A nanobody against a Flavobacteriaceae biotin/lipoyl-binding protein

The surface covered by this nanobody was an exposed strand and its neighbouring loops on a biotin/lipoyl-binding protein from Flavobacteriaceae. It offered backbone hydrogen bonds, acidic side chains and a hydrophobic patch. All structures and binding outcomes described here were computed, not measured.

Target sequence: MEKKGTTSTQTETKLEKGKTQSIFLPTTGNQRGFILTKWYVKPGDIVKSGDVICEIENKKITMEFETFYSGKIVNTCRLNQKLTNGTEIVKIVGI

Starting nanobody: QVQLQESGGGLVQPGGSLRLSCIASGRTFSDSDMGWFRQVPGKERTFVSGITALGRLKYYVNSVKGRFTISRDRAKNTVYLQMNSLKPEDTAVYYCAALKEMIVADYWGQGTQVTVSS

Structure prediction before any mutation:
Amino acid sequence: MEKKGTTSTQTETKLEKGKTQSIFLPTTGNQRGFILTKWYVKPGDIVKSGDVICEIENKKITMEFETFYSGKIVNTCRLNQKLTNGTEIVKIVGI
Amino acid sequence: QVQLQESGGGLVQPGGSLRLSCIASGRTFSDSDMGWFRQVPGKERTFVSGITALGRLKYYVNSVKGRFTISRDRAKNTVYLQMNSLKPEDTAVYYCAALKEMIVADYWGQGTQVTVSS
């Protein structure tokens, strides 16, 4: 099942120490106009799997994004940034 | 084939809560994004909430954000919709769905009635 195994680390939610993982806006189908509207975290913060890290919304839909990685926030896109498919939202490094 | 069975609907007063469950059989559940839609008589089915296959992204139509919470239990092949602060305008038949893309269903169940009335 390609969707299940392509981008996840199901057996552990922890990145290897020093390894980075970029997290991107997922495929949104026919929905467009997404803007990142809220950050709960900033570069330097330590997060655990399951933490809500941001909210992204358009006129119809609000997305709550949880990290499934534990680690340290390295980079984020900007608050109020307009997003398209494949935009990097956040980068996390294992600790 | 895939089958989806909703449960947990009922009659509730405004401000009340209900939890809907959807049990999947077949192979689509663990690999599929899942969602909930609702339909009032005489109108088209509309999107309510979705959750990705691994449960890491949850999304909601803006009218239910903050009141409804979607979740899934992959081991039990079950999706839940916790509905709080229910309003009369939430009255509808609620359908569980397997999604092929955001807000687009591939399969859905037979539905469960939710009625919010004084």
């Amino acid at each position: 099942m390609e969707k299940k195994g392509t981008t996840s680390t199901q057996t552990e939610t922890k990145l290897e120490k020093g390894k980075t993982q970029s997290i991107f806006l997922p495929t949104t189908g026919n929905q467009r106009g997404f803007i990142l509207t809220k950050w709960y975290v900033k570069p330097g913060d330590i997060v655990k799997s399951g933490d809500v890290i941001c909210e992204i919304e358009n006129k119809k839909i609000t997305m709550e994004f949880e990290t499934f990685y534990s680690g340290k926030i390295v980079n984020t896109c900007r608050l109020n940034q307009k997003l398209t498919n494949g935009t990097e939202i956040v980068k996390i490094v294992g600790i | 084939q895939v089958q989806l069975q909703e449960s947990g609907g009922g009659l509730v007063q405004p401000g009340g809560s209900l939890r809907l469950s959807c049990i999947a059989s077949g192979r689509t559940f663990s690999d599929s994004d899942m969602g909930w839609f609702r339909q009032v008589p005489g109108k088209e089915r509309t999107f309510v909430s979705g959750i990705t296959a691994l449960g890491r992204l949850k999304y909601y139509v803006n009218s239910v954000k903050g009141r409804f919470t979607i979740s899934r239990d992959r081991a039990k092949n079950t999706v839940y919709l916790q509905m709080n602060s229910l309003k009369p305008e939430d009255t509808a038949v609620y359908y569980c769905a397997a999604l092929k893309e955001m807000i687009v269903a591939d399969y859905w169940g037979q539905g469960t009635q939710v009625t919010v009335s004084s």

Numbering is sequential along each chain, not by antibody convention. Binder R56, K58, Y60 and N62 made backbone hydrogen bonds with target E66, E64, T62 and K60, respectively, while binder L57 and M102 lay against the patch around target M63. Each variant was made from, and compared with, the incumbent, the best design so far.

L54Q+M102I changed a CDR2 leucine with no steady contact and the CDR3 methionine that touched target T28, Q31, F34 and M63. The pair was predicted to be unfavorable for binding. I102 kept only T28 of those partners and gained a backbone hydrogen bond to target N30, suggesting that the branched residue lacked methionine's reach.

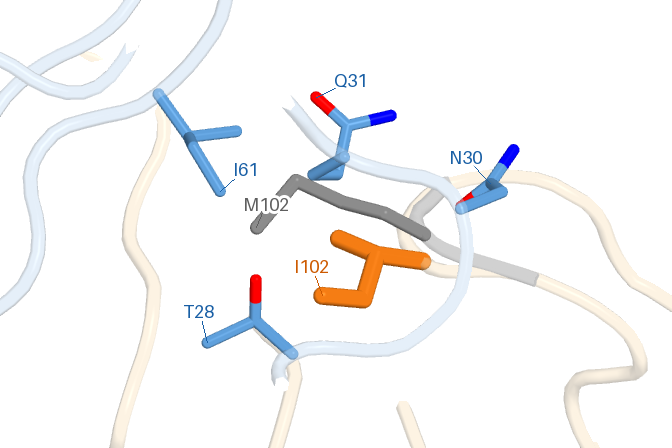
M102I near target T28, N30 and Q31, with the old binder laid onto the new pose, the old side chain gray, the new orange and target residues blue. Throughout, dashed lines are the polar contacts of just the one model drawn; the discussion ignores those that don't recur across predictions.

L57K+E101F replaced the CDR2 leucine resting on target P26, M63 and F65, and a CDR3 glutamate that grazed target G29. Affinity was estimated to be far lower than the incumbent's. No reliable pose emerged. A charge on the hydrophobic patch was a plausible cause, though the phenylalanine may have contributed.

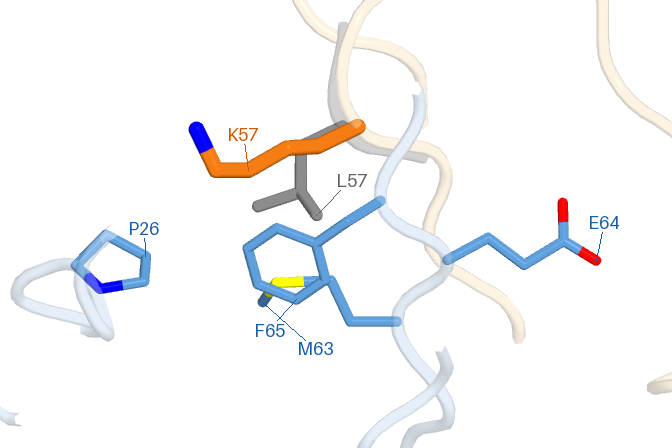
L57K beside target P26, M63 and F65.

D31N+M102L altered a CDR1 aspartate without steady contacts and the methionine spanning target T28, Q31, F34 and M63. This binder was modelled to engage the target about as tightly as the incumbent. L102 touched target T28, Q31 and I61, the last perhaps offsetting the lost contacts.

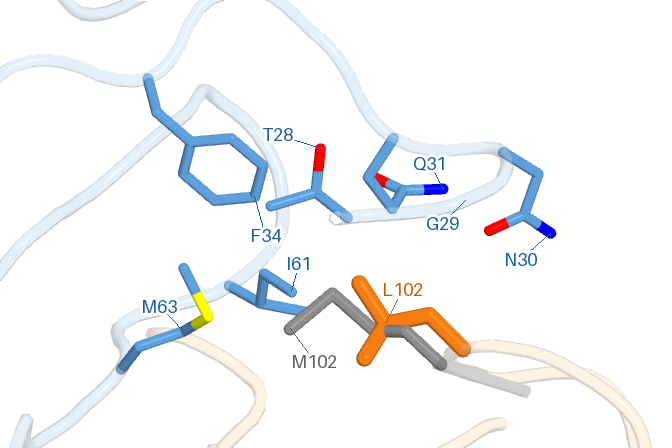
M102L among target T28, Q31, F34, I61 and M63.

R27K+S32T changed two CDR1 residues that had no lasting contact with the target. The prediction was neutral for binding. Both replacements also stayed out of the interface, which probably explained the tolerance.

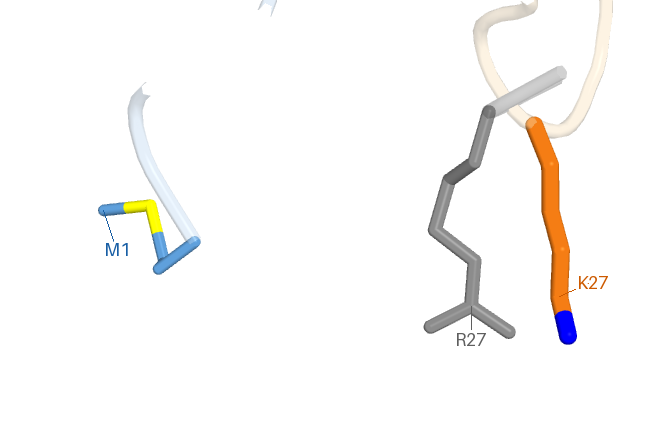
R27K with target M1.

S32G+L57G removed the side chains of that same serine and of the leucine on target P26, M63 and F65. Estimated affinity stayed close to the incumbent's. G57 only brushed target M63 and E64, so leucine's packing appeared dispensable in this design.

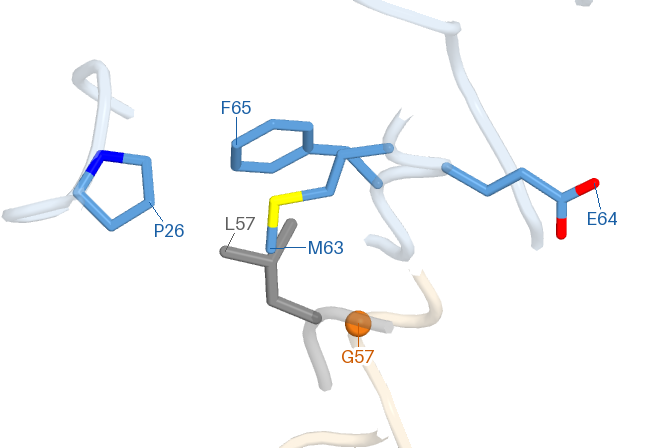
L57G beside target P26, M63, E64 and F65.

R56T+L57S changed that leucine again, along with the CDR2 arginine that bonded to target E66 and lay on F68. The variant was predicted to bind about as tightly as the incumbent. T56 kept both interactions and S57 touched target F65. A backbone hydrogen bond can survive a change of side chain, which likely helped.

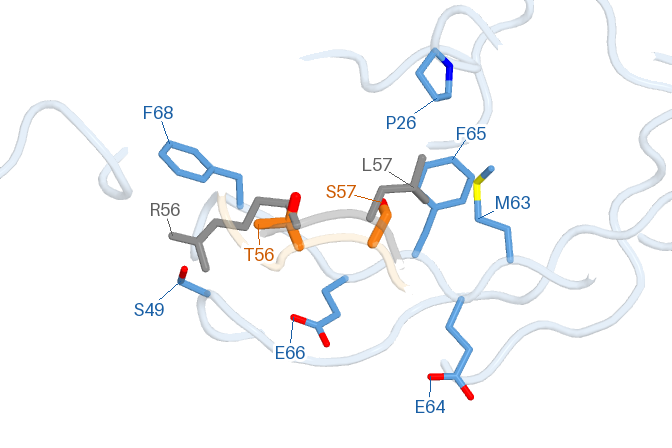
R56T and L57S facing target F65, E66 and F68.

S30T+L54F edited a CDR1 serine that grazed target K4 and the uninvolved CDR2 leucine. The pair was computed to be neutral for binding. T30 made no steady contact, while F54 reached target E2 and K4, suggesting that packing near the target's N terminus was worth little.

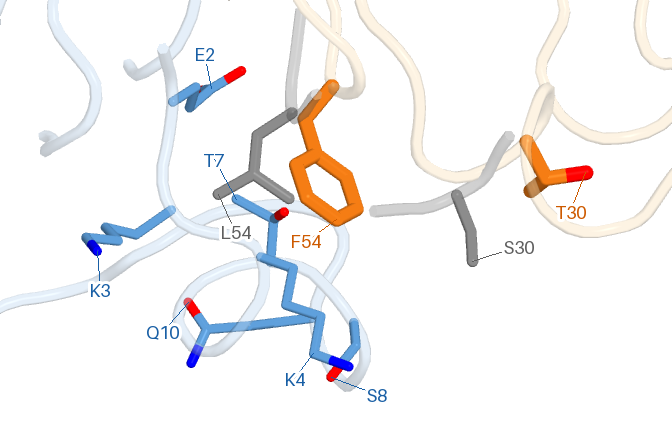
L54F and S30T near target E2 and K4.

A53L+Y59N changed two CDR2 residues, an alanine with no steady partner and a tyrosine lying on target I61 and M63. Affinity was estimated to be higher, and the variant became the incumbent. L53 found no partner, N59 only skimmed target T62 and M63, and binder L54 now met target F68. Removing the ring may have let the loop settle, but neither edit was tested alone.

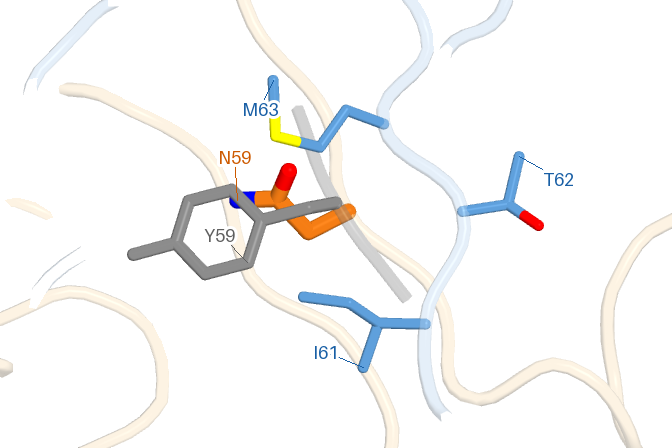
Y59N beside target I61, T62 and M63.

D33N+K100N neutralized a CDR1 aspartate without steady target contact and a CDR3 lysine that brushed target M1. This binder was predicted to engage far less tightly than the incumbent. It could not be placed with confidence, and the sparse original contacts did not explain why.

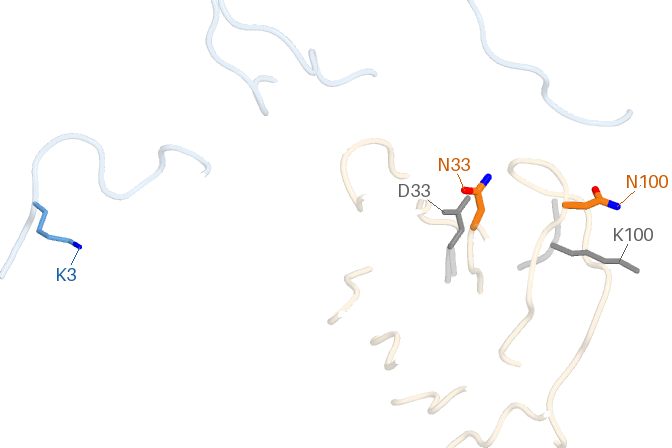
D33N and K100N with target K3.

S32Y+L57I enlarged the noncontacting CDR1 serine and reshaped the leucine, which by then touched target M63 and F65. The pair was predicted to favor binding and was carried forward. Y32 made no steady contact, I57 added target P26, and binder M102 regained target Q31. Isoleucine's preference for extended backbone may have suited this stretch, although Y32 could have helped indirectly.

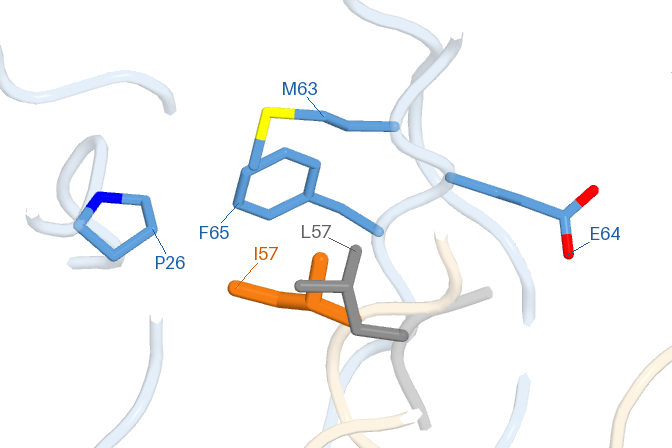
L57I against target P26, M63 and F65.

I57L+N59Y restored two starting residues, replacing the isoleucine on target P26, M63 and F65 and the asparagine, now on target I61. Estimated affinity fell far below the incumbent's. L57 lost P26, Y59 lay on target M63, and binder I103 lost target I61. This suggested that I57, N59 or both had contributed to the earlier gains.

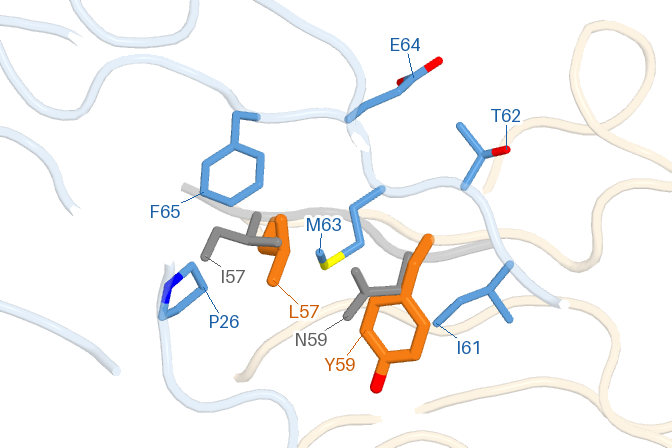
I57L and N59Y along target P26, I61, M63 and F65.

G55T+E101S changed a CDR2 glycine that grazed target E2 and E66 and the glutamate that grazed target M1 and G29. Modelled binding was about as tight as the incumbent's. Neither new residue held a contact, consistent with both positions being peripheral.

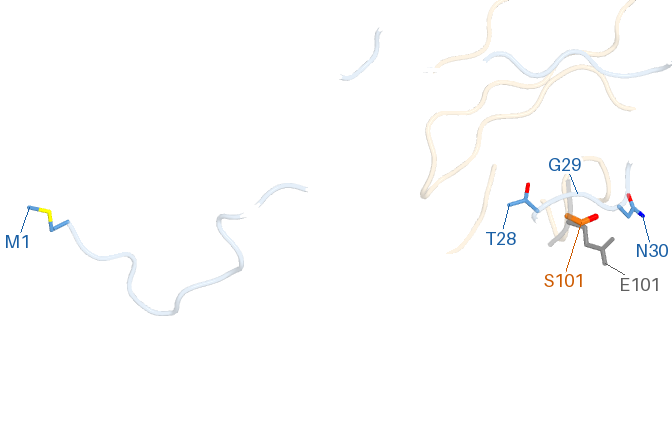
E101S near target M1 and G29.

L53I+L54K replaced leucines that in the incumbent touched target K4 and E2, respectively, the latter also through a backbone hydrogen bond. The edits were predicted to be neutral. I53 had no steady partner and K54 only brushed target F68, again implying that the N-terminal contacts mattered little.

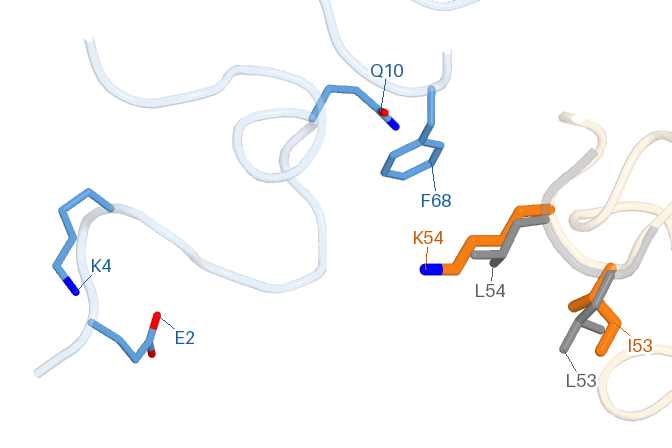
L54K and L53I near target E2, K4 and F68.

I57V+L99M shortened the isoleucine on target P26, M63 and F65 and changed a CDR3 leucine that skimmed target M1. Affinity was estimated to be lower than the incumbent's. V57 lost P26, and M99 held no contact. The missing methyl group was a possible cause, though glycine and serine had been tolerated in place of leucine in an earlier design.

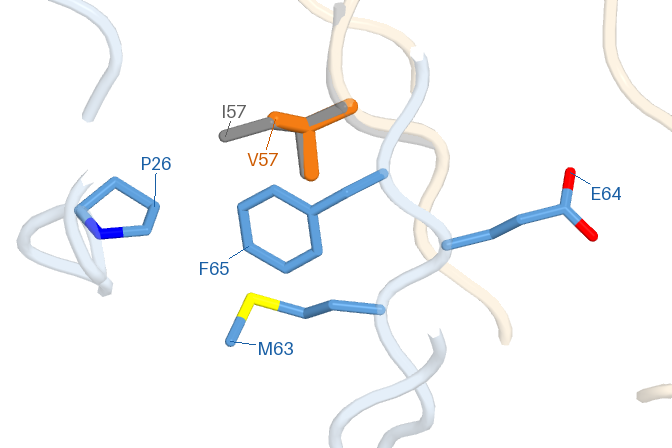
I57V beside target P26, M63 and F65.

L53D+K58M changed the leucine on target K4 and the CDR2 lysine that paired with the backbone of target E64 and formed a salt bridge with E66. The variant was predicted to bind far less tightly than the incumbent. No dependable pose was found. Removing a positive charge and adding a negative one probably suited this acidic strand poorly.

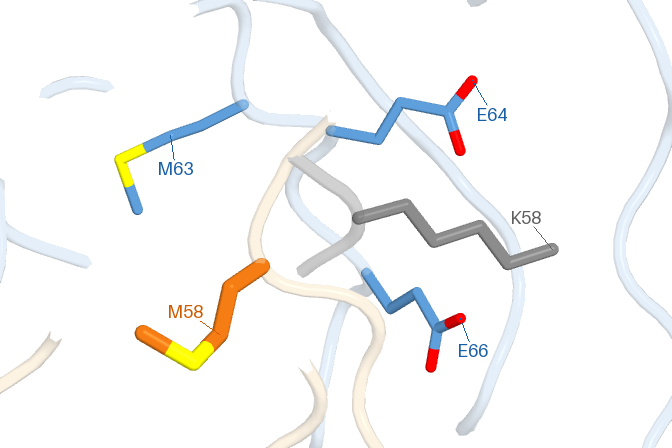
K58M opposite target E64 and E66.

L53F+L54W put aromatic rings in place of the leucines on target K4 and E2. The computed effect on binding was neutral. F53 lacked a steady contact and W54 rested on target S8, so this rim of the interface seemed to accept bulk without rewarding it.

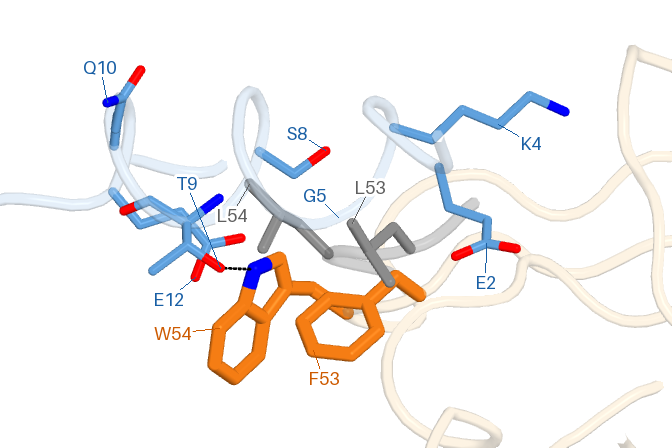
L54W and L53F near target E2, K4 and S8.

K58T+E101T replaced the lysine bonded to target E64 and E66 and the glutamate that brushed target M1 and G29. Estimated affinity was far lower than the incumbent's, with no reliable pose. Because serine had been tolerated at binder position 101, loss of the lysine's salt bridge was the likelier cause.

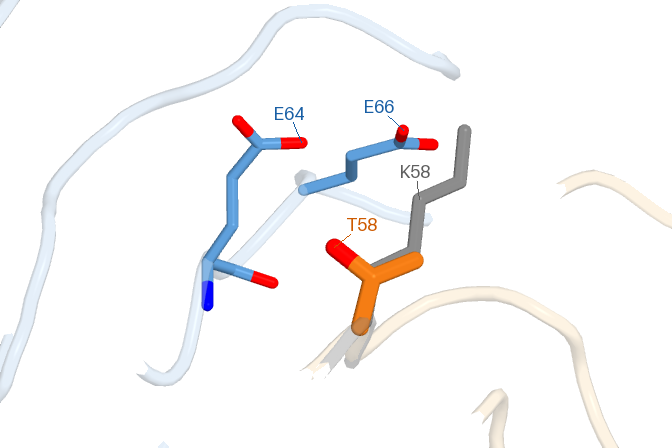
K58T near target E64 and E66, with the variant laid onto the earlier design's pose.

D31N+R56Y changed an aspartate that now formed a salt bridge with target K4, and the arginine that bridged to target E2, bonded to E66 and lay on F68. This binder was predicted to engage more tightly and became the incumbent. Both salt bridges disappeared, but Y56 kept the backbone bond, hydrogen-bonded to target S49 and covered target G50, E66, T67 and F68. The broad, polar-tipped ring was the likelier contributor, since N31 held no contact, though neither edit was isolated.

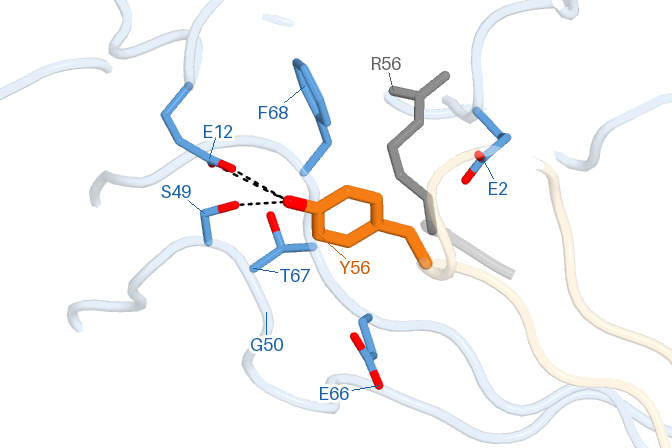
R56Y among target S49, G50, E66, T67 and F68.

Y56N+I103Y replaced that tyrosine, with its contacts around target S49 and F68, and a CDR3 isoleucine on target Q31. Together they were predicted to be neutral, and the incumbent stood. N56 kept only the backbone bond, Y103 touched target T28, Q31 and I61, and binder M102 traded target F34 and M63 for P26. Gains in CDR3 may have balanced losses in CDR2.

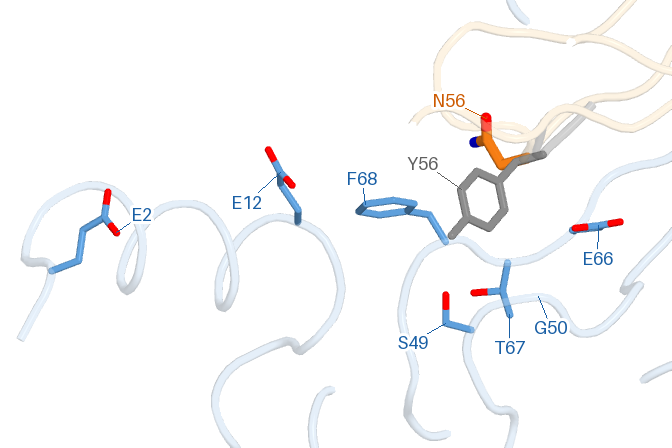
Y56N beside target S49, E66 and F68.

The best design therefore carried D31N+S32Y+A53L+R56Y+L57I+Y59N. It was predicted to bind far better than the starting nanobody, with a confidently modelled interface.

Final nanobody: QVQLQESGGGLVQPGGSLRLSCIASGRTFSNYDMGWFRQVPGKERTFVSGITLLGYIKNYVNSVKGRFTISRDRAKNTVYLQMNSLKPEDTAVYYCAALKEMIVADYWGQGTQVTVSS

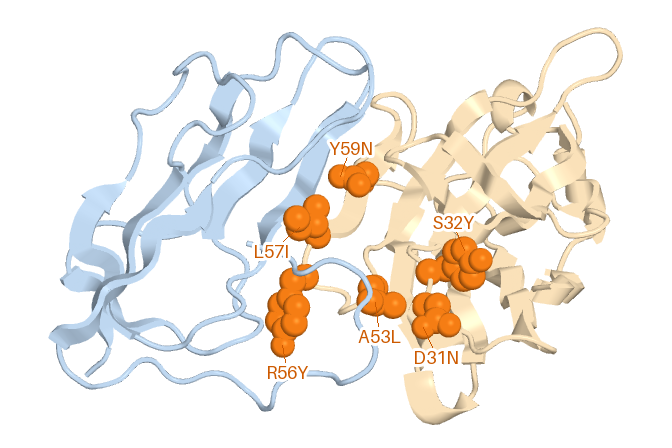
The whole final complex, with the target pale blue, the binder pale orange and side chains that differ from the start as orange spheres.

The predictions favored a binder that paired its backbone with the target strand through positions 56, 58, 60 and 62. The unedited framework supported this, with N62 hydrogen-bonding to the target's N58 to K60 loop, K65 bridging to target E55 and E64, and F47 resting on target I61. In CDR2, the favored combination was tyrosine at 56 to cover the surface around target F68, isoleucine at 57 to reach target P26 and F65, lysine at 58 to meet target E66, and the smaller asparagine in place of tyrosine at 59. In CDR3, methionine or leucine served at 102, beside a hydrophobic or aromatic residue at 103.

The changes to avoid, each seen only alongside another edit, were losing K58, placing lysine at 57, exchanging I57 for leucine or valine, restoring Y59, placing isoleucine at 102, and neutralizing D33 and K100 together. Extra packing near the target's N terminus brought no evident predicted gain.